# Mutations in a minibinder against a TfoX N-terminal domain-containing protein

A methionine on a strand of the target, a TfoX N-terminal domain-containing protein, lies beneath the aromatic side chains of a 92-residue minibinder. Around it, loops bearing several lysines meet the binder's first two helices.

Target sequence: MWDAKLKVYDELVAKCTRFKRKGKTVPYTSANGYMFSLLNKAGEIGIRFSKEVQEKYISEFNSGLYKSHNAIMKGYVLIPDEMLKNLNNVAKYLDESYDHVMSLEPK

Starting binder sequence: SSPRERARRRAIRELKAEIIFFTGAWVEAARGDIRDLEPELSEEEVEARLEGLARYIVRDAVEDGKKILGDERVEEEVLDEAIAQLRRRIYQ

Predicted structure:
């Protein structure tokens, strides 16, 4: 159910101190002018990384490319439900994603 | 104008800005994906696909915004301008 998925996403983001959840319609996080995580219509969480890190984490998480509105979002990794059982662990990856977008040229 | 109407106008402006931002970020991610998977497509073909995607995302977000704000005027005030701004990003 969407409301339950949104609650999990908000709990995840709340474990991070350097950014807050945005979006009235599409929940997301952004920094430095870049979006780096979001919750899609299916209630799935995607987190952005560099290409090399994305490939590593897709394998490590036994996951895949992230989709929203029926299109793949380059650079985003789908966070499987199994990992969401430990939000403290996922928050470390979300913090890493923040560091990644902060290393890019500001937009 | 009343405090309530000023808050409503602010909420609609904020929604428009959000929709343009996340749709633009989403479109740029999709551009990269299309370039990787279908490198033979011309720039014009890629841009046309991105516009279709942007229109779909914006319309979907506008419908959600109408429900969330309880205001049918969201479509009138947001849709065409959001699409116009996104087209400028797509067809640069």
């Amino acid at each position: 159910m969407w409301d339950a998925k949104l609650k999990v996403y908000d709990e995840l983001v709340a474990k991070c101190t350097r950014f807050k959840r945005k979006g009235k319609t599409v929940p997301y996080t952004s920094a430095n002018g870049y979006m780096f995580s979001l919750l899609n219509k299916a209630g799935e969480i995607g987190i952005r990384f560099s290409k090399e890190v994305q490939e590593k984490y897709i394998s490590e998480f036994n996951s895949g490319l992230y989709k929203s509105h029926n299109a793949i979002m380059k650079g985003y990794v789908l966070i499987p439900d199994e990992m969401l059982k430990n939000l403290n662990n996922v928050a470390k990856y979300l913090d890493e994603s923040y560091d990644h977008v902060m290393s890019l040229e500001p937009k | 104008s009343s405090p309530r109407e000023r808050a409503r106008r602010r909420a609609i402006r904020e929604l428009k800005a959000e929709i343009i931002f996340f749709t633009g970020a989403w479109v740029e991610a999709a551009r990269g994906d299309i370039r990787d998977l279908e490198p033979e497509l011309s720039e014009e073909e890629v841009e046309a696909r991105l516009e279709g995607l942007a229109r779909y995302i914006v319309r979907d977000a506008v419908e959600d915004g109408k429900k969330i704000l309880g205001d049918e005027r969201v479509e009138e005030e947001v849709l065409d301008e959001a699409i116009a701004q996104l087209r400028r990003r797509i067809y640069q």

All structures and outcomes here are computed, so each verdict reflects a predicted interface and not a laboratory measurement. Each trial makes one binder mutation in the parent, meaning the best design so far.

## Trial 1: F22Q

What happens when Phe22 in helix 1 becomes glutamine?

Result: F22Q scores below the parent and is dropped. Phe22 rests against the target's Val26 and Met35. Glutamine instead touches target Tyr28 and hydrogen-bonds to the Val26 backbone, which apparently does not repay the loss of nonpolar packing.

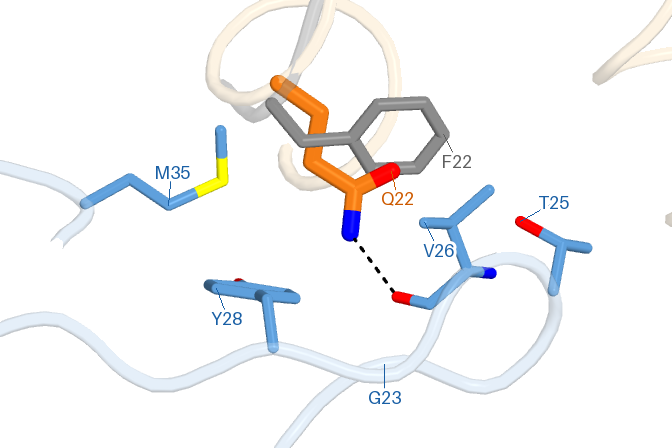
F22Q, with the old side chain in gray, the new one in orange, and target residues including Val26, Tyr28 and Met35 in blue. Throughout, dashed lines are the polar contacts of just the one model drawn; a bond that most other predictions lack is treated as absent in the text.

## Trial 2: A61L

How does leucine fare in place of Ala61 in helix 2?

Result: A61L scores far above the parent and is carried forward. Alanine only grazes target Thr25, whereas leucine reaches target Val26, probably filling empty space with nonpolar surface. Elsewhere, binder Asp36 gains packing against target Lys74.

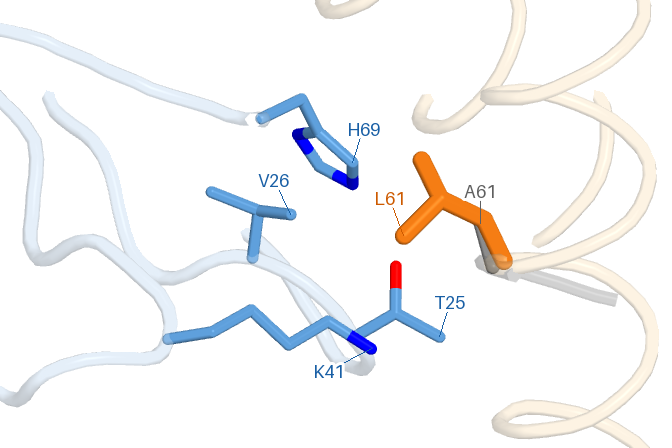
A61L with target Thr25, Val26, Lys41 and His69.

## Trial 3: E28T

What follows from changing Glu28 in helix 1 to threonine?

Result: The mutant scores below the parent, which stays. Glu28's marginal contact with target Lys107 disappears, and binder Arg89 comes near that like-charged lysine. Repulsion is one possible cost, and threonine's β-branched shape, often awkward in helices, is another.

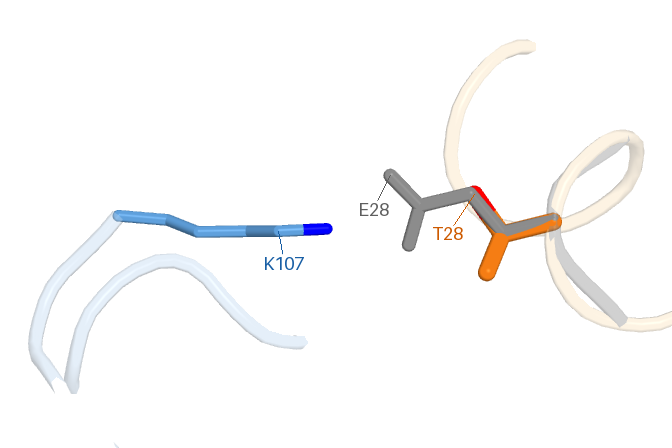
E28T beside target Lys107.

## Trial 4: F22V

How does valine compare with Phe22 in helix 1?

Result: F22V scores above the parent and replaces it. Valine keeps target Val26 and adds Tyr28, giving up Met35, Leu38 and His69. Binder Trp26 now meets target Val26, Leu38 and His69, while losing Ala71 and a hydrogen bond to the Ser68 backbone. Taken with F22Q, this suggests that position 22 suits a nonpolar residue small enough to leave its neighbor room.

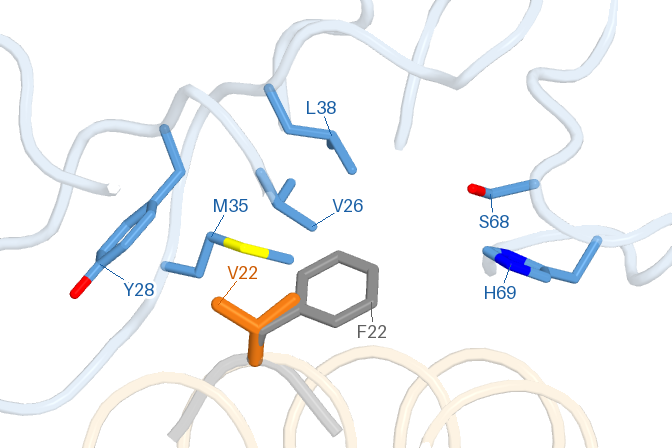
F22V among target Val26, Tyr28, Met35, Leu38 and His69.

## Trial 5: E18Y

What does tyrosine do in place of Glu18 in helix 1?

Result: E18Y scores far below the parent and is discarded. Glu18 lies against target Gly23 and Lys24, hydrogen-bonding to the backbone of Lys24, Thr25 and Val26 and to the Thr25 side chain. A carboxylate can accept several such bonds at once, which tyrosine probably cannot imitate. The tyrosine cannot be placed reliably, so its own contacts are unknown.

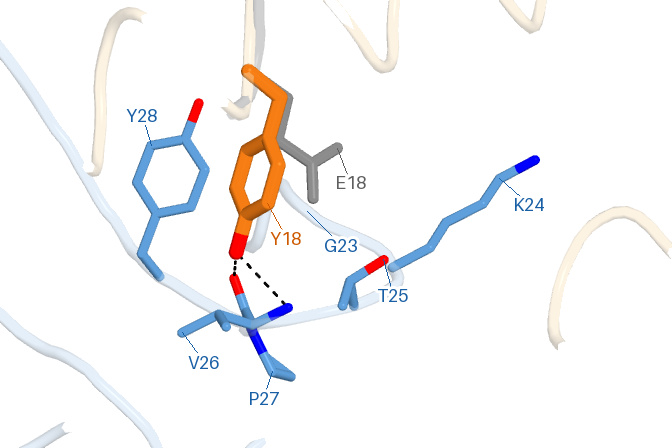
E18Y beside the target stretch from Gly23 to Tyr28.

## Trial 6: A29Q

What is the effect of glutamine at Ala29 in helix 1?

Result: This mutation scores far below the parent and is not kept. Ala29 sits against target Met73, with a main-chain hydrogen bond to Lys74. Glutamine touches both and bonds to the Lys74 backbone, but binder Asp36 and Leu53 lose their packing on target Lys74 and Ala71, respectively. The long side chain may disturb a close fit along this loop.

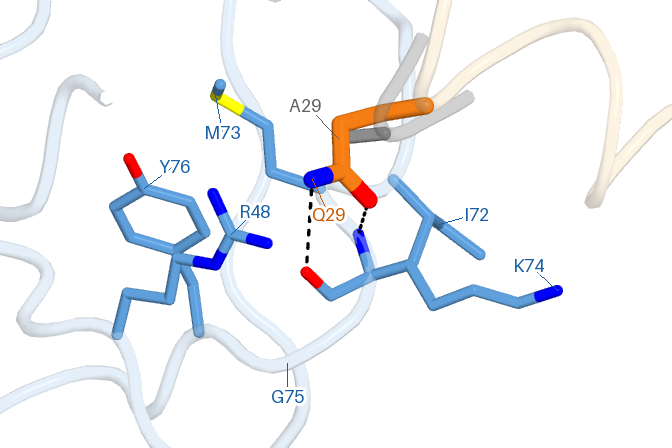
A29Q with target Ile72, Met73, Lys74 and Tyr76.

## Trial 7: D33A

What happens when Asp33 in helix 1 is trimmed to alanine?

Result: Scoring above the parent, D33A is carried forward. Both residues lie against target Ile72, so the contacts do not explain the gain. Alanine's stronger preference for helices may contribute.

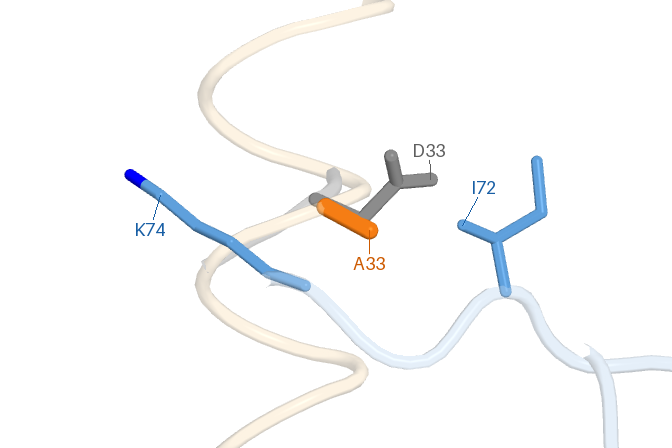
D33A beside target Ile72 and Lys74.

## Trial 8: E14Y

How does tyrosine fare in place of Glu14 in helix 1?

Result: E14Y scores about level with the parent, which stays. Glu14 only brushes target Lys24, and tyrosine finds no lasting partner, suggesting a peripheral position. Binder Glu18 loses its bond to the target's Val26 backbone without evident cost.

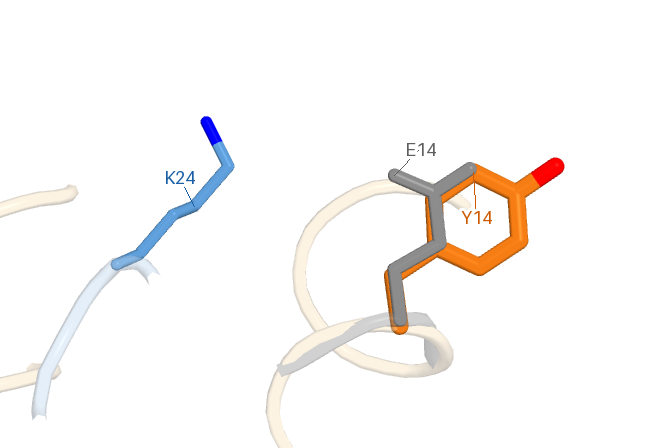
E14Y beside target Lys24.

## Trial 9: D60S

What comes of exchanging Asp60 in helix 2 for serine?

Result: The two designs score about the same, and the parent is retained. Asp60 forms a salt bridge with target Lys41 and both touches and hydrogen-bonds to His69. Serine hardly reaches either, and binder Glu18 again loses its bond to target Val26. Asp60's polar contacts may bring little net benefit because water competes for them.

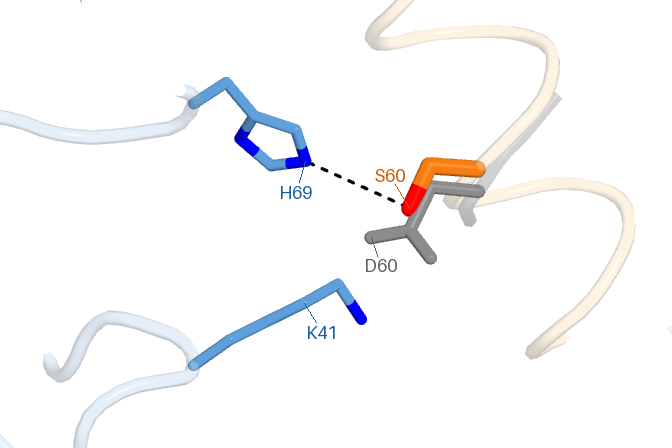
D60S with target Lys41 and His69.

## Trial 10: W26I

How does isoleucine compare with the binder's Trp26 in helix 1?

Result: W26I scores above the parent and takes its place. Isoleucine retains target Leu38, Ser68 and Met73, but gives up Val26, His69 and a hydrogen bond to Ser68. Binder Ala29 gains target Tyr76 and binder Leu37 gains target Ile72, although Glu18's bond to target Val26 goes. A smaller nonpolar residue may let this end of the helix settle closer.

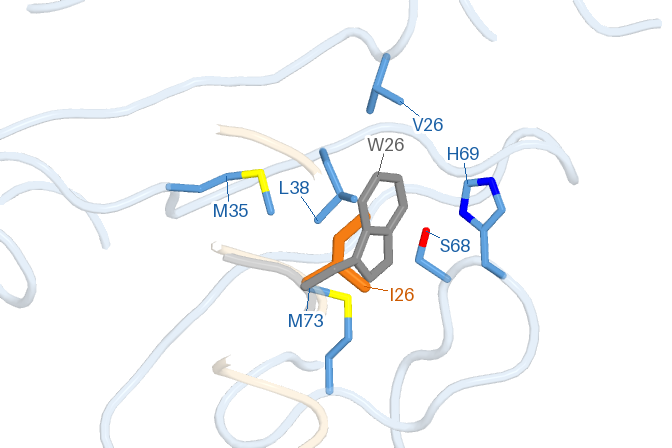
W26I among target Val26, Leu38, Ser68, His69 and Met73.

## Trial 11: D64L

What happens when Asp64 in helix 2 becomes leucine?

Result: D64L scores on a par with the parent and is not adopted. Leucine keeps the contact with target Thr25 but loses the salt bridge to Lys41. Binder Asp60 gains packing against that lysine, perhaps compensating.

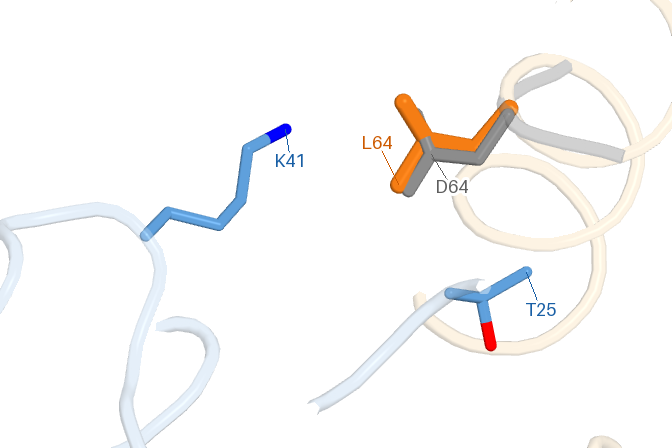
D64L with target Thr25 and Lys41.

## Trial 12: E28Q

What is the effect of glutamine at Glu28 in helix 1?

Result: The score is essentially unchanged, so the parent stays. In this parent, Glu28 forms a salt bridge with target Lys107, while glutamine has no persistent target contact. The charge pair therefore seems dispensable.

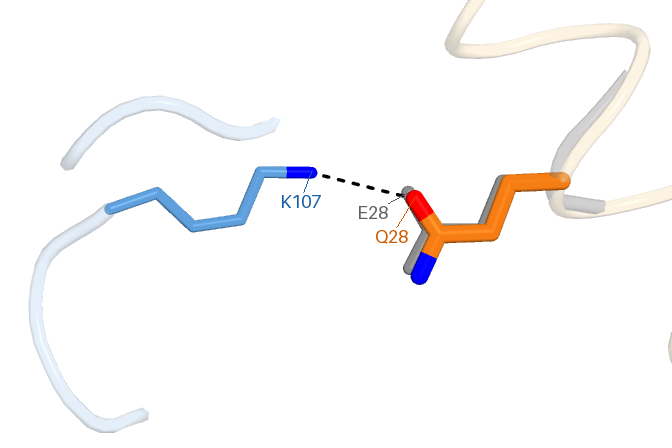
E28Q beside target Lys107.

## Trial 13: I26V

What follows from shortening Ile26 in helix 1 to valine?

Result: I26V scores about even with the parent, and isoleucine remains. Valine still meets target Ser68 and Met73 but no longer reaches Leu38. Either compact, branched side chain appears adequate here.

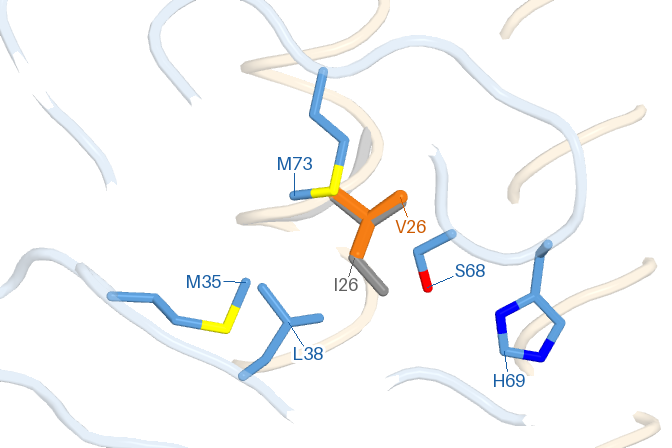
I26V among target Met35, Leu38, Ser68 and Met73.

## Trial 14: D36G

How does glycine fare in place of Asp36 in helix 1?

Result: Mutant and parent score alike, and Asp36 is kept. Glycine gives up salt bridges to target Lys51 and Lys74, along with packing on Lys74. Pairing with these flexible lysines may be worth little once the cost of shedding water is paid.

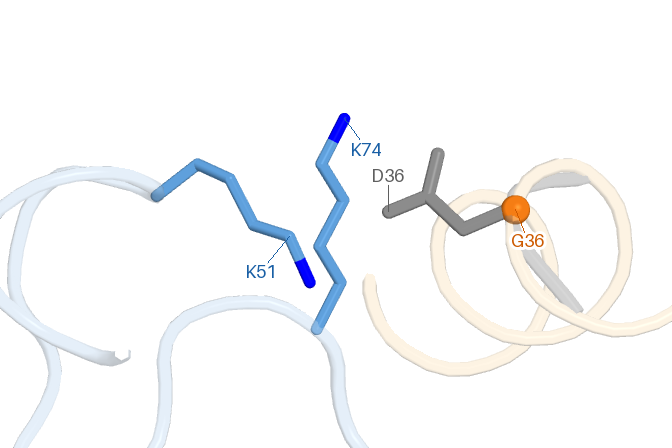
D36G with target Lys51 and Lys74.

## Trial 15: E28D

What happens when Glu28 in helix 1 is shortened to aspartate?

Result: E28D scores level with the parent and is set aside. The salt bridge to target Lys107 survives, while binder Ile26 loses target Leu38. Binder Arg89 approaches Lys107 as it does with E28T, so that repulsion alone is unlikely to explain threonine's lower score. Branching remains a candidate, though the parents differ.

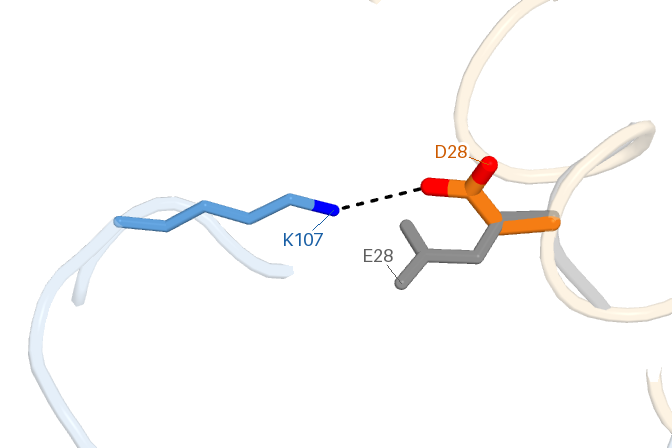
E28D beside target Lys107.

## Trial 16: A29N

How does asparagine compare with Ala29 in helix 1?

Result: A29N scores much like the parent, which stays. Asparagine preserves the packing on target Met73 and Tyr76 and the main-chain bond to Lys74, and adds a bond to that lysine's backbone. Binder Ile26 loses target Leu38. Asparagine may fit where the longer glutamine does not, although glutamine's trial uses a different parent.

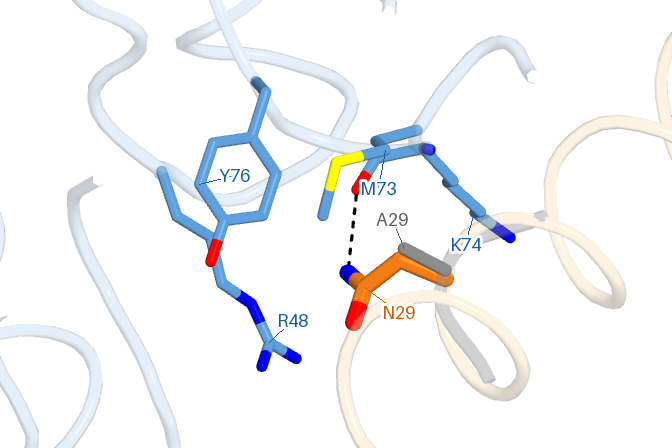
A29N with target Arg48, Met73, Lys74 and Tyr76.

## Trial 17: A33E

What does glutamate do in place of Ala33 in helix 1?

Result: With a score near the parent's, A33E is not carried forward. Glutamate keeps target Ile72 and Lys74 and adds a salt bridge to Lys51, while binder Ile26 and Leu37 lose target Leu38 and Ile72, respectively. Since negative charge is tolerated, aspartate's disadvantage may lie in its shorter reach or weaker helix preference.

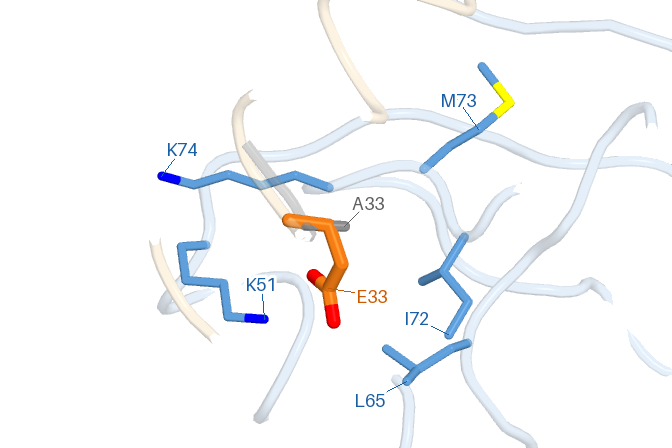
A33E with target Lys51, Ile72 and Lys74.

## Trial 18: A30T

What happens when Ala30 in helix 1 becomes threonine?

Result: A30T scores about the same as the parent, which stands. Alanine only skims target Ala71 and Ile72, whereas threonine rests on Ala71 and hydrogen-bonds to the Ile72 backbone. Its poorer fit to a helix may offset these additions.

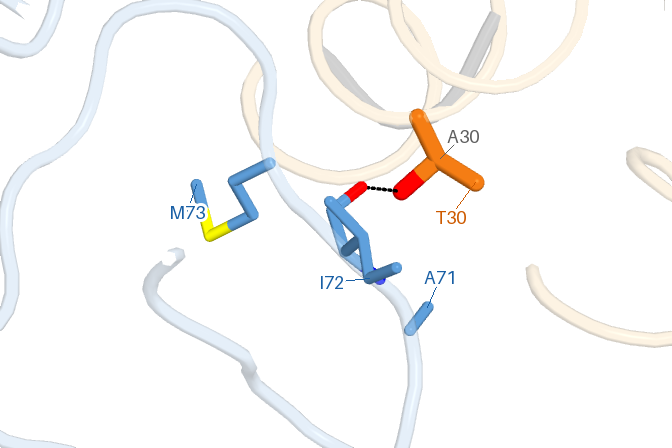
A30T with target Ala71, Ile72 and Met73.

## F22V, W26I, D33A and A61L together

The best design overall carries these four mutations and scores far above the start, with a confidently predicted interface.

Final binder sequence: SSPRERARRRAIRELKAEIIFVTGAIVEAARGAIRDLEPELSEEEVEARLEGLARYIVRDLVEDGKKILGDERVEEEVLDEAIAQLRRRIYQ

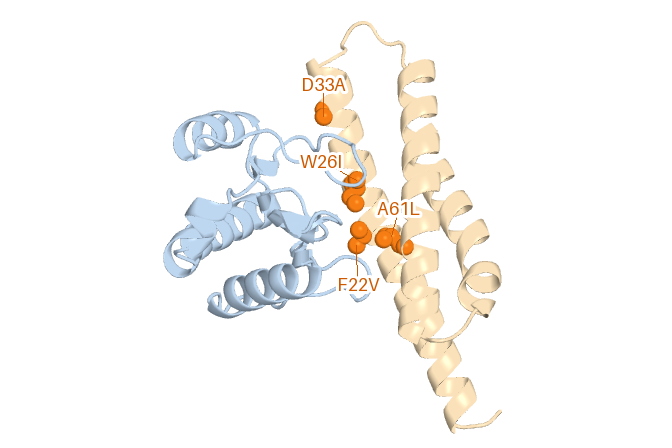
The whole final complex, with the target in pale blue, the binder in pale orange and side chains that differ from the start as orange spheres.

## What this target wants from a binder

The predictions favor a polar anchor beside well-sized nonpolar side chains. Binder Glu18 supplies the anchor, bonding to the target loop at Lys24 and Thr25. Nearby, leucine at binder position 61 and valine at 22 cover target Val26, while isoleucine or valine at binder position 26 meets target Ser68 and Met73. Along target Ile72 to Tyr76, the predictions favor alanine at binder positions 29 and 33, with asparagine tolerated at 29 and glutamate at 33.

Binder Phe21 and Ala25 cover target Met35, and binder Tyr56 and Ile57 meet target His69, but no trial tests them. Salt bridges from binder positions 28, 36, 60 and 64 can be removed one position at a time with little predicted effect.

The predictions disfavor tyrosine at 18 and glutamine at 29 most strongly. They also argue against glutamine at 22, threonine at 28, aspartate at 33, and the bulky phenylalanine and tryptophan at 22 and 26, where compact nonpolar residues score higher.